# Reading a nanobody interface with APRR5

A tyrosine projects from a helix in the response regulatory domain of Arabidopsis thaliana APRR5, offering a nanobody a broad aromatic ring to gather around. What should the binder place on and around it?

Target sequence: RVLLVEADDSTRQIIAALLRKCSYRVAAVPDGLKAWEMLKGKPESVDLILTEVDLPSISGYALLTLIMEHDICKNIPVIMMSTQDSVNTVYKCMLKGAADYLVKPLRRNELRNLWQHVW

Starting nanobody: QVQLVESGGGLVQPGGSLRLSCAASGFTSRISSFQLLGWFRQAPGQGLEAVAAIRVPSGRTYYADSVKGRFTISRDNSKNTLYLQMNSLRAEDTAVYYCAANRYNDPIIGDPTSYWGQGTLVTVSS

Here is the predicted structure of the unmutated complex.
């Protein structure tokens, strides 16, 4: 099951639909605080997290930090996505424990192959 | 122990090209085993600047805005080497260039680690 965290309604719906076409089970939320509350409640229900860097309430970077500091949640792979393709943002995310960093617009192959990023 | 050795630096005129190489050697040095391979640079009196990176599992490449369209990072696993092709060089690109490799949660070594080369000087001057 994939937890999708994306604030833009249209983008969230498009990405969720593409993920479901790739046979993923998807839970989609619009902000980092809702994502964190879901993870704290049922961390075993989520196998992979795909989150936007720029989120309202708490940022995707802050969400990544919270996940990586939590004893149970830190084992869940986190893939970051953003329109930013700066190498500095990539290093910031990867050194904090992100499994991968994807640049929007996401390509169909990138979504199909999410498991390659977590092994 | 992993060793990274840069080569290919030198003096070049503005608008010129150079190709930097970073050869990896030593125990557990296969570049395919790292999560992130990259190039950094440091001009005299300046801090380290990330220039380019490749995310090994996906092959995705990333660049600093100042070098996009001019620099290309690549690797050759059979030669155990990371490359930086630098085109359309400018005076601002003058720096010592370092390659870096990051490994996450290596069970033999025990820690996430960053490995760095000793650097190769690139001078862009007329």
């Amino acid at each position: 099951r994939v937890l999708l965290v994306e604030a833009d309604d249209s983008t969230r719906q498009i990405i969720a639909a593409l993920l479901r076409k790739c046979s993923y089970r998807v839970a989609a939320v619009p902000d980092g605080l809702k994502a964190w509350e879901m993870l704290k409640g049922k961390p075993e229900s989520v196998d992979l997290i795909l989150t936007e860097v720029d989120l309202p309430s708490i940022s995707g970077y802050a969400l990544l930090t919270l996940i990586m500091e939590h004893d149970i949640c830190k084992n869940i792979p986190v893939i970051m996505m953003s329109t930013q393709d700066s190498v500095n943002t990539v290093y910031k995310c990867m050194l904090k424990g992100a499994a991968d960093y994807l640049v929007k617009p996401l390509r169909r192959n990138e979504l199909r192959n999410l498991w390659q990023h977590v092994w | 122990q992993v060793q990274l050795v840069e080569s290919g630096g030198g003096l070049v005129q503005p608008g010129g090209s150079l190709r930097l190489s970073c050869a990896a050697s030593g125990f557990t040095s296969r570049i395919s085993s790292f999560q992130l391979l990259g190039w950094f640079r440091q001009a005299p009196g300046q801090g380290l600047e990330a220039v380019a990176a490749i995310r090994v599992p996906s092959g995705r490449t990333y660049y600093a805005d100042s070098v996009k369209g001019r620099f290309t990072i690549s690797r050759d696993n059979s030669k155990n080497t990371l490359y930086l092709q630098m085109n359309s060089l400018r005076a601002e690109d003058t720096a010592v260039y370092y390659c870096a490799a990051n490994r996450y949660n290596d069970p033999i070594i025990g820690d996430p680690t960053s490995y760095w080369g000793q650097g190769t000087l690139v001078t862009v001057s007329s």

That residue is target Tyr91, initially surrounded by binder Leu36, Phe40, Ala50 and Ala53. Numbering is sequential along each chain and follows no antibody scheme. All structures and binding effects here are computed, and only experiments could confirm them.

## Y62I

Problem: The starting nanobody is our first working design. What does Y62I in CDR2 do?

Solution: Predicted affinity falls. Binder Tyr62 lies against target Val87, Val90 and Tyr101 and hydrogen-bonds to the Tyr101 backbone. Isoleucine has neither ring nor hydroxyl, which may be why the mutant cannot be placed reliably.

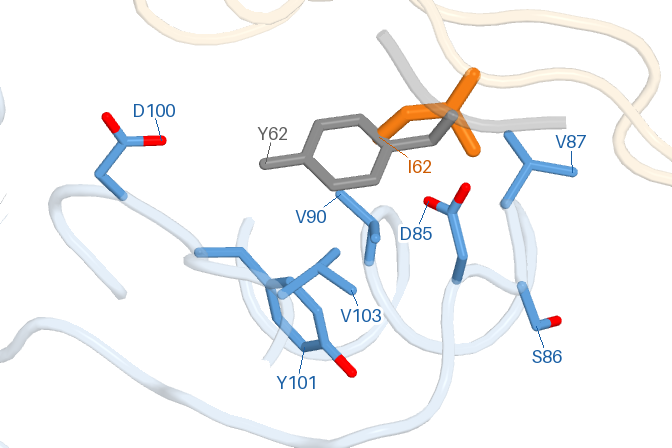
Y62I, with the old side chain gray, the new one orange, and target residues including Val87, Val90 and Tyr101 blue. These views use one predicted model apiece and draw its polar contacts as dashes; the text counts only contacts that most of the models share.

## R60G

Problem: How does R60G, also in CDR2, fare?

Solution: The modelled interaction gets weaker. Binder Arg60 contacts target Val103 and forms a salt bridge with target Glu110, despite the nearby positive charge of target Arg107. Glycine has no side chain for either job, and the mutant's pose is uncertain.

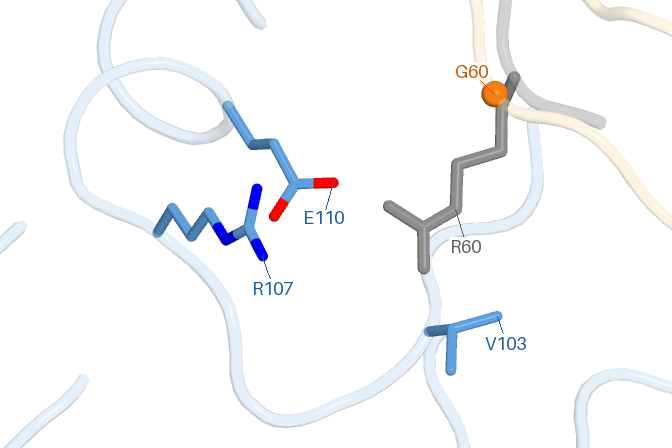
R60G beside target Val103, Arg107 and Glu110.

## P112V

Problem: What follows from P112V in CDR3?

Solution: Predicted affinity rises. The proline has no lasting target contact, and valine only grazes target Met94 and Leu95. Elsewhere, binder Tyr104 gains a hydrogen bond to the target Ala98 backbone, while binder Pro107 and Ile109 meet target Trp119 and Met68, respectively. Removing proline's constraint may let the loop settle differently. The working design takes P112V.

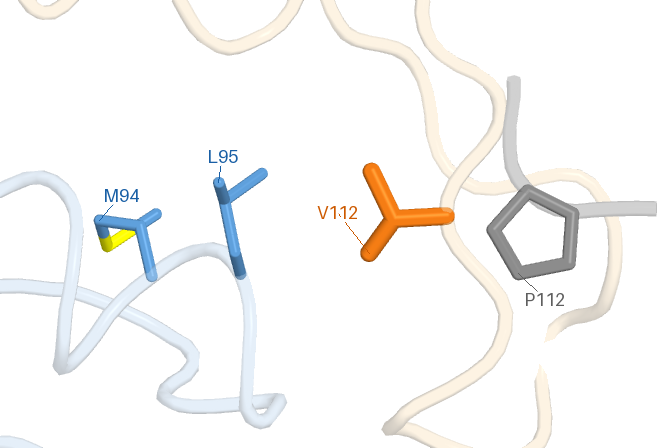
P112V near target Met94 and Leu95.

## Q35N

Problem: Q35N shortens a CDR1 side chain by one carbon. Does it matter?

Solution: Predicted affinity is essentially unchanged. Glutamine has no stable partner, whereas asparagine hydrogen-bonds to the target Trp119 backbone. Binder Arg55 and Pro107 lose packing, perhaps offsetting that bond. The substitution is not kept.

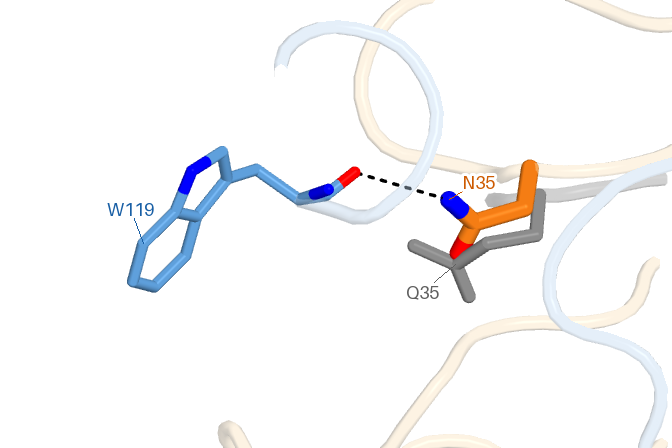
Q35N with target Trp119.

## R55T and P57R

Problem: What happens when CDR2 receives R55T and P57R together?

Solution: This mutant is a better predicted binder. Binder Thr55 still touches target Met94 but gives up arginine's salt bridge to target Asp100 and hydrogen bond to the target Ala99 backbone. Where proline merely brushes target His117, binder Arg57 lies along His117, Val118 and Trp119, bonding to the first two backbones. Binder Ser58 also gains hydrogen bonds to target Asp100. Both substitutions are carried forward, and neither can take sole credit.

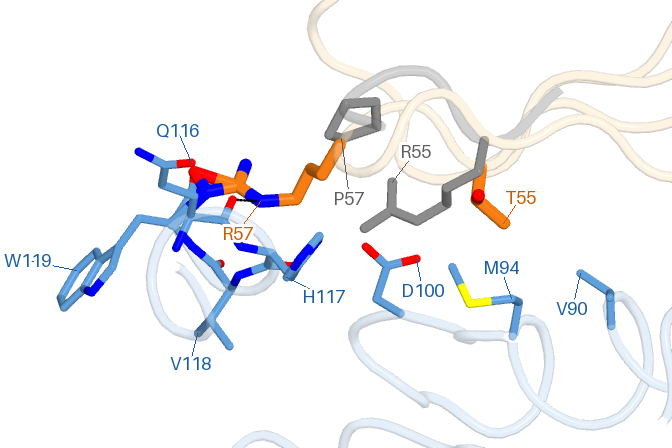
R55T and P57R among target Met94, Asp100, His117, Val118 and Trp119.

## Q35N with Thr55 and Arg57

Problem: How does Q35N behave in this working design?

Solution: The modelled interaction stays about as strong. Both amides skim target Met94, and asparagine also skims target Ala99, against which binder Tyr104 now packs. These additions seem too light to matter, and binder Gln35 stays.

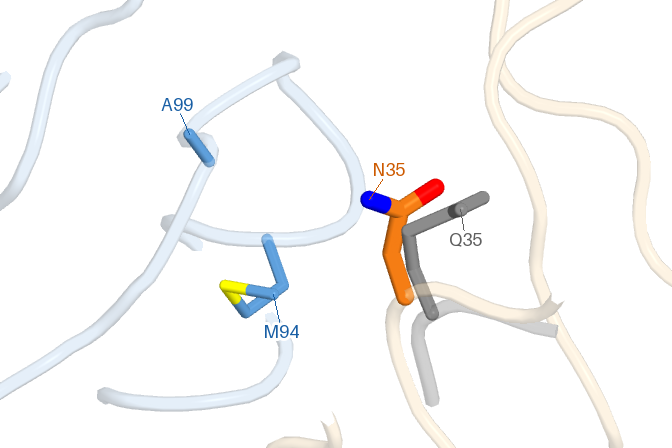
Q35N near target Met94 and Ala99.

## Y62L

Problem: What is the effect of Y62L in CDR2?

Solution: Predicted affinity is lower. Leucine keeps tyrosine's contacts with target Asp85, Val87 and Val90 but loses target Tyr101 and Val103, along with the hydrogen bond. Tyrosine, which stays, apparently earns its place by reaching from helix to strand.

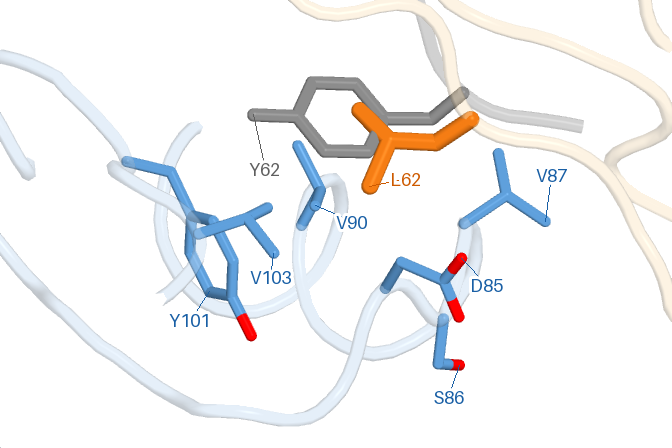
Y62L with target Val87, Val90, Tyr101 and Val103.

## R60Y

Problem: R60Y exchanges a CDR2 charge for an aromatic ring. With what result?

Solution: Predicted affinity holds about level. Tyrosine preserves packing against target Leu102 and Val103 and replaces the salt bridge to target Glu110 with a hydrogen bond. Although binder Thr55 and Arg57 shed contacts, a large neutral donor seems adequate. The working design keeps arginine.

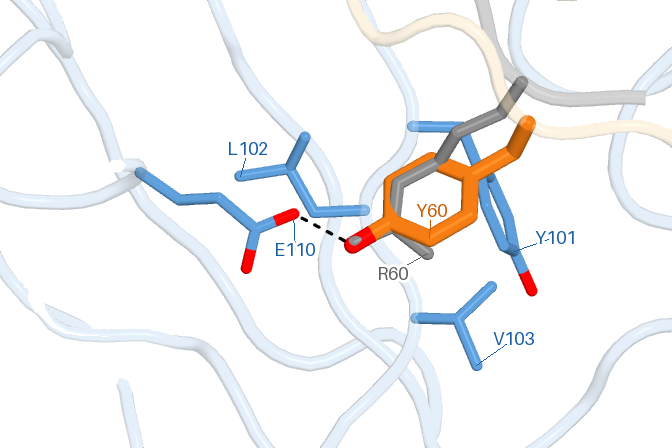
R60Y beside target Leu102, Val103 and Glu110.

## R60D

Problem: And what of R60D at the same position?

Solution: The modelled interaction gets much weaker, and no dependable pose emerges. Aspartate is probably too short to match arginine's packing against target Leu102 and Val103, and it would bring a negative charge toward target Glu110.

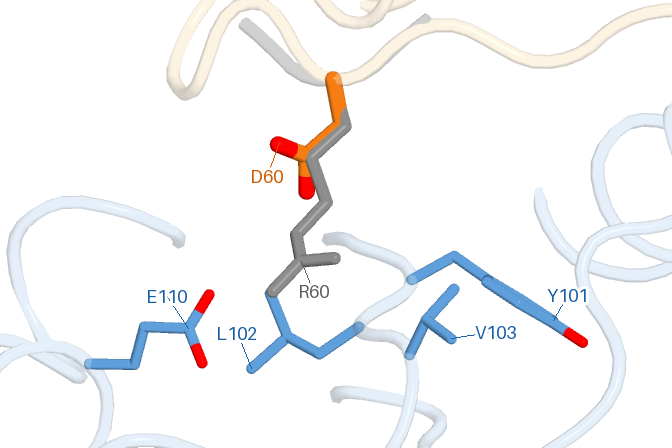
R60D laid onto the earlier design's pose, near target Leu102, Val103 and Glu110.

## A53F and R57P

Problem: How does CDR2 respond to A53F with R57P?

Solution: The mutant is a poorer predicted binder. Binder Phe53 adds target Val87 to alanine's contact with target Tyr91, but binder Ala50 loses Tyr91 and binder Asn102 loses target Leu95. Binder Pro57 rests against target Asp100 and His117 without arginine's hydrogen bonds, though binder Thr55 gains one to Asp100. Either crowding or the lost bonds could be responsible, and neither substitution is kept.

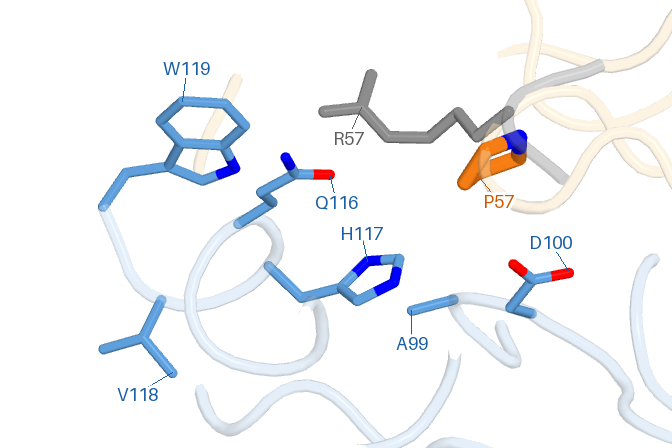
R57P near target Asp100, His117 and Val118.

## Y62R

Problem: Y62R puts a long, charged donor into CDR2. What do you expect?

Solution: Predicted affinity falls sharply, leaving no trustworthy pose. Arginine can donate hydrogen bonds, but its charge probably suits target Val87, Val90 and Val103 far less than the tyrosine ring does.

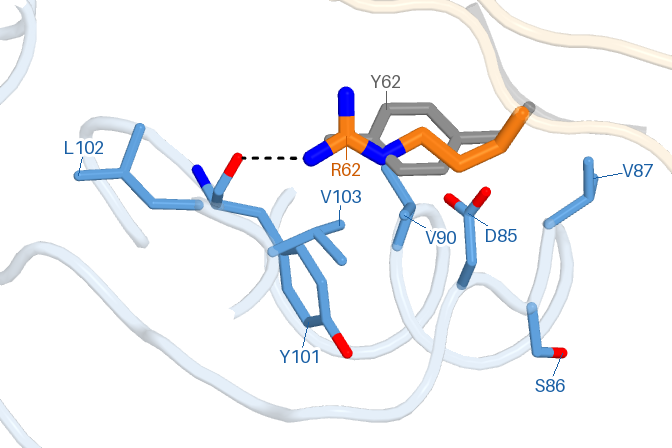
Y62R among target Val87, Val90, Tyr101 and Val103.

## S58R

Problem: What does the CDR2 substitution S58R bring?

Solution: Predicted affinity is lower. Arginine forms salt bridges with target Asp100 and Glu110, touches target Leu102 and bonds to target His117. However, serine's backbone and side-chain hydrogen bonds to Asp100 disappear, and binder Thr55 and Arg57 lose contacts. The small residue's close fit appears worth more than the added partners.

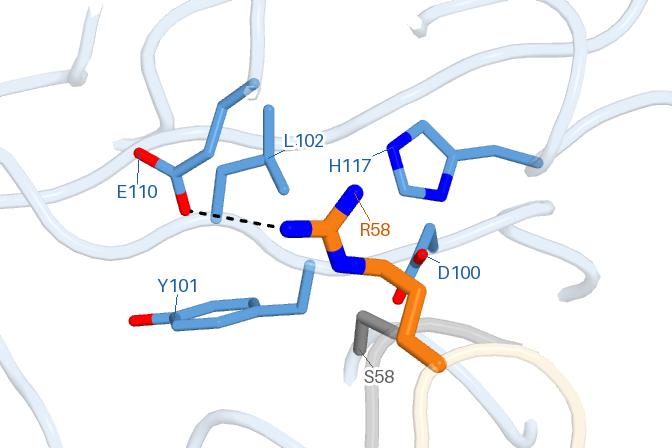
S58R with target Asp100, Leu102, Glu110 and His117.

## Q35N and Y104R

Problem: Suppose Q35N in CDR1 accompanies Y104R in CDR3. What then?

Solution: The modelled interaction gets stronger. Binder Tyr104's hydrogen bonds to the target backbone from Gly97 to Ala99 give way to arginine packing against target Pro77, Gly97 and Ala99. Binder Asn35 now bonds to the Ala99 backbone, while binder Thr55 and Arg57 lose contacts. Q35N's earlier neutrality points toward Y104R, but the two may cooperate. Both join the working design.

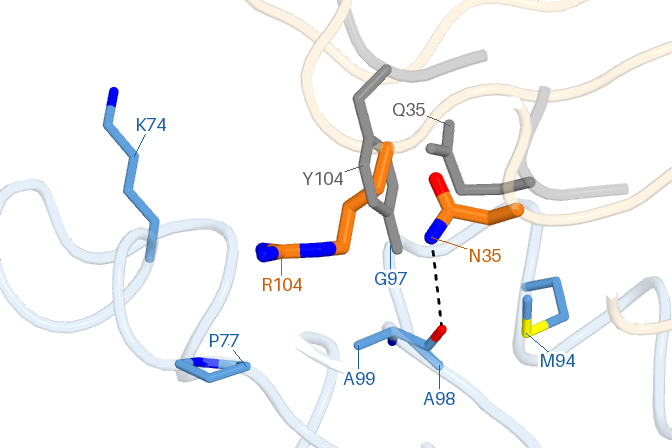
Q35N and Y104R around target Pro77, Gly97 and Ala99.

## V112M

Problem: Does lengthening a CDR3 side chain through V112M change anything?

Solution: Predicted affinity hardly moves. Valine sits against target Leu95, which methionine only brushes, and binder Asn35 and Arg104 each lose a contact. These losses do not explain the level result. Valine remains.

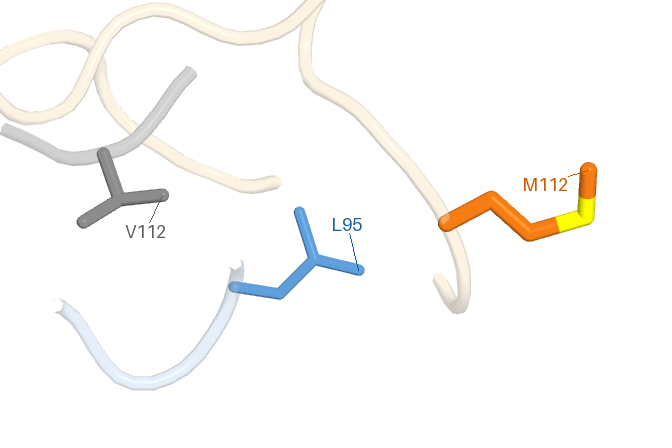
V112M beside target Leu95, with the old binder laid onto the new pose.

## S58K

Problem: Back in CDR2, where does S58K lead?

Solution: This is a far poorer predicted binder. Lysine touches target His117 and forfeits serine's hydrogen bonds to target Asp100. Binder Arg60 leaves target Val103 and pairs with Asp100. As with S58R, a long side chain seems to disturb the loop's fit.

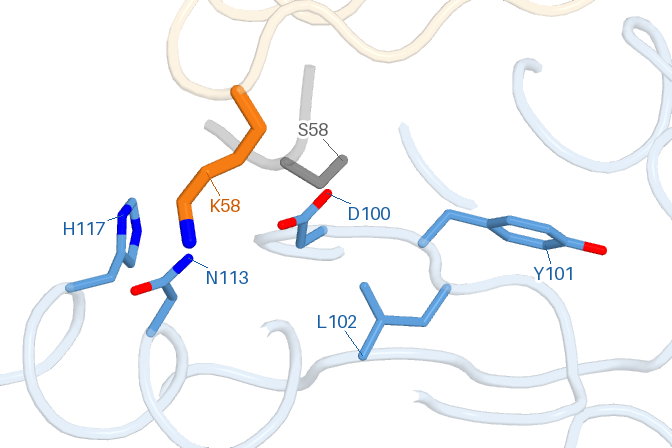
S58K near target Asp100 and His117.

## R57A

Problem: What happens when R57A trims a CDR2 side chain to a methyl group?

Solution: Predicted affinity is much the same. In this working design the arginine packs only against target His117. Alanine grazes that region, while binder Thr55 gains a hydrogen bond to target Asp100. Arginine stays, although it looks dispensable here.

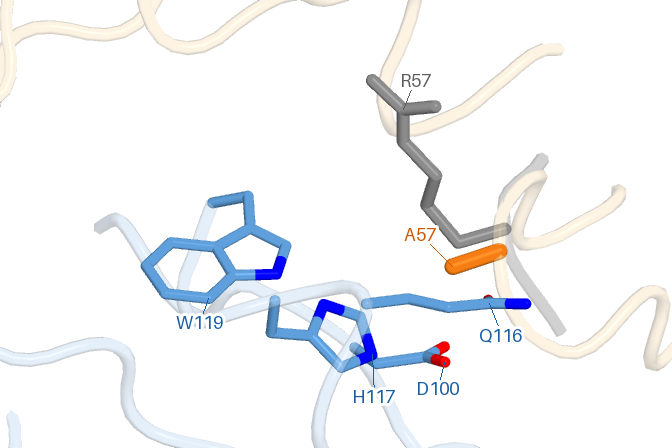
R57A with target Asp100, Gln116 and His117.

## N102F

Problem: N102F replaces a CDR3 amide with a ring. How does it compare?

Solution: Predicted affinity is higher. Asparagine contacts target Leu95, whereas phenylalanine reaches both Leu95 and target Tyr91, plausibly extending the hydrophobic cluster. The binder Ala52 backbone gains a hydrogen bond to Tyr91, and binder Thr55 engages target Met94 and Asp100, though binder Asn35, Ala50 and Arg104 each lose a contact. The substitution is kept.

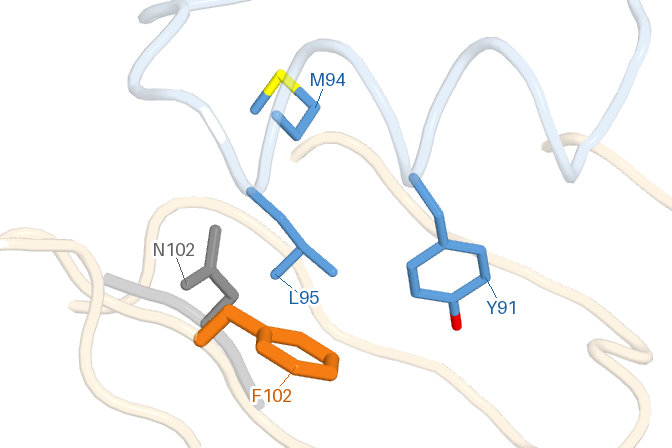
N102F beside target Tyr91, Met94 and Leu95.

## What the target asks of a binder

The best design overall carries Q35N, R55T, P57R, N102F, Y104R and P112V, and its predicted affinity is far higher than the starting nanobody's.

Final sequence: QVQLVESGGGLVQPGGSLRLSCAASGFTSRISSFNLLGWFRQAPGQGLEAVAAITVRSGRTYYADSVKGRFTISRDNSKNTLYLQMNSLRAEDTAVYYCAAFRRNDPIIGDVTSYWGQGTLVTVSS

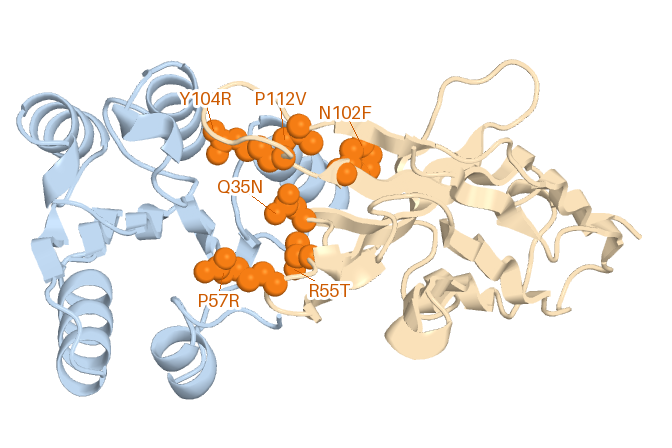
The whole final complex, with the target pale blue, the binder pale orange and side chains that differ from the start as orange spheres.

The predictions favor nonpolar cover for target Tyr91, Met94 and Leu95, supplied by binder Leu36, Phe40, Ala50, Ala53 and Phe102. Nearby, binder position 112 does better with valine than proline and also accepts methionine.

Along the target strand, they favor three CDR2 features: tyrosine at 62 to span helix and strand, a small serine at 58 to hydrogen-bond with target Asp100, and arginine or tyrosine at 60 to cover target Val103 and reach target Glu110. R55T with P57R, and Q35N with Y104R, are supported only as pairs, with binder positions 35 and 57 looking relatively tolerant.

The predictions disfavor aliphatic residues or arginine at binder position 62, long positive side chains at 58, and glycine or especially aspartate at 60.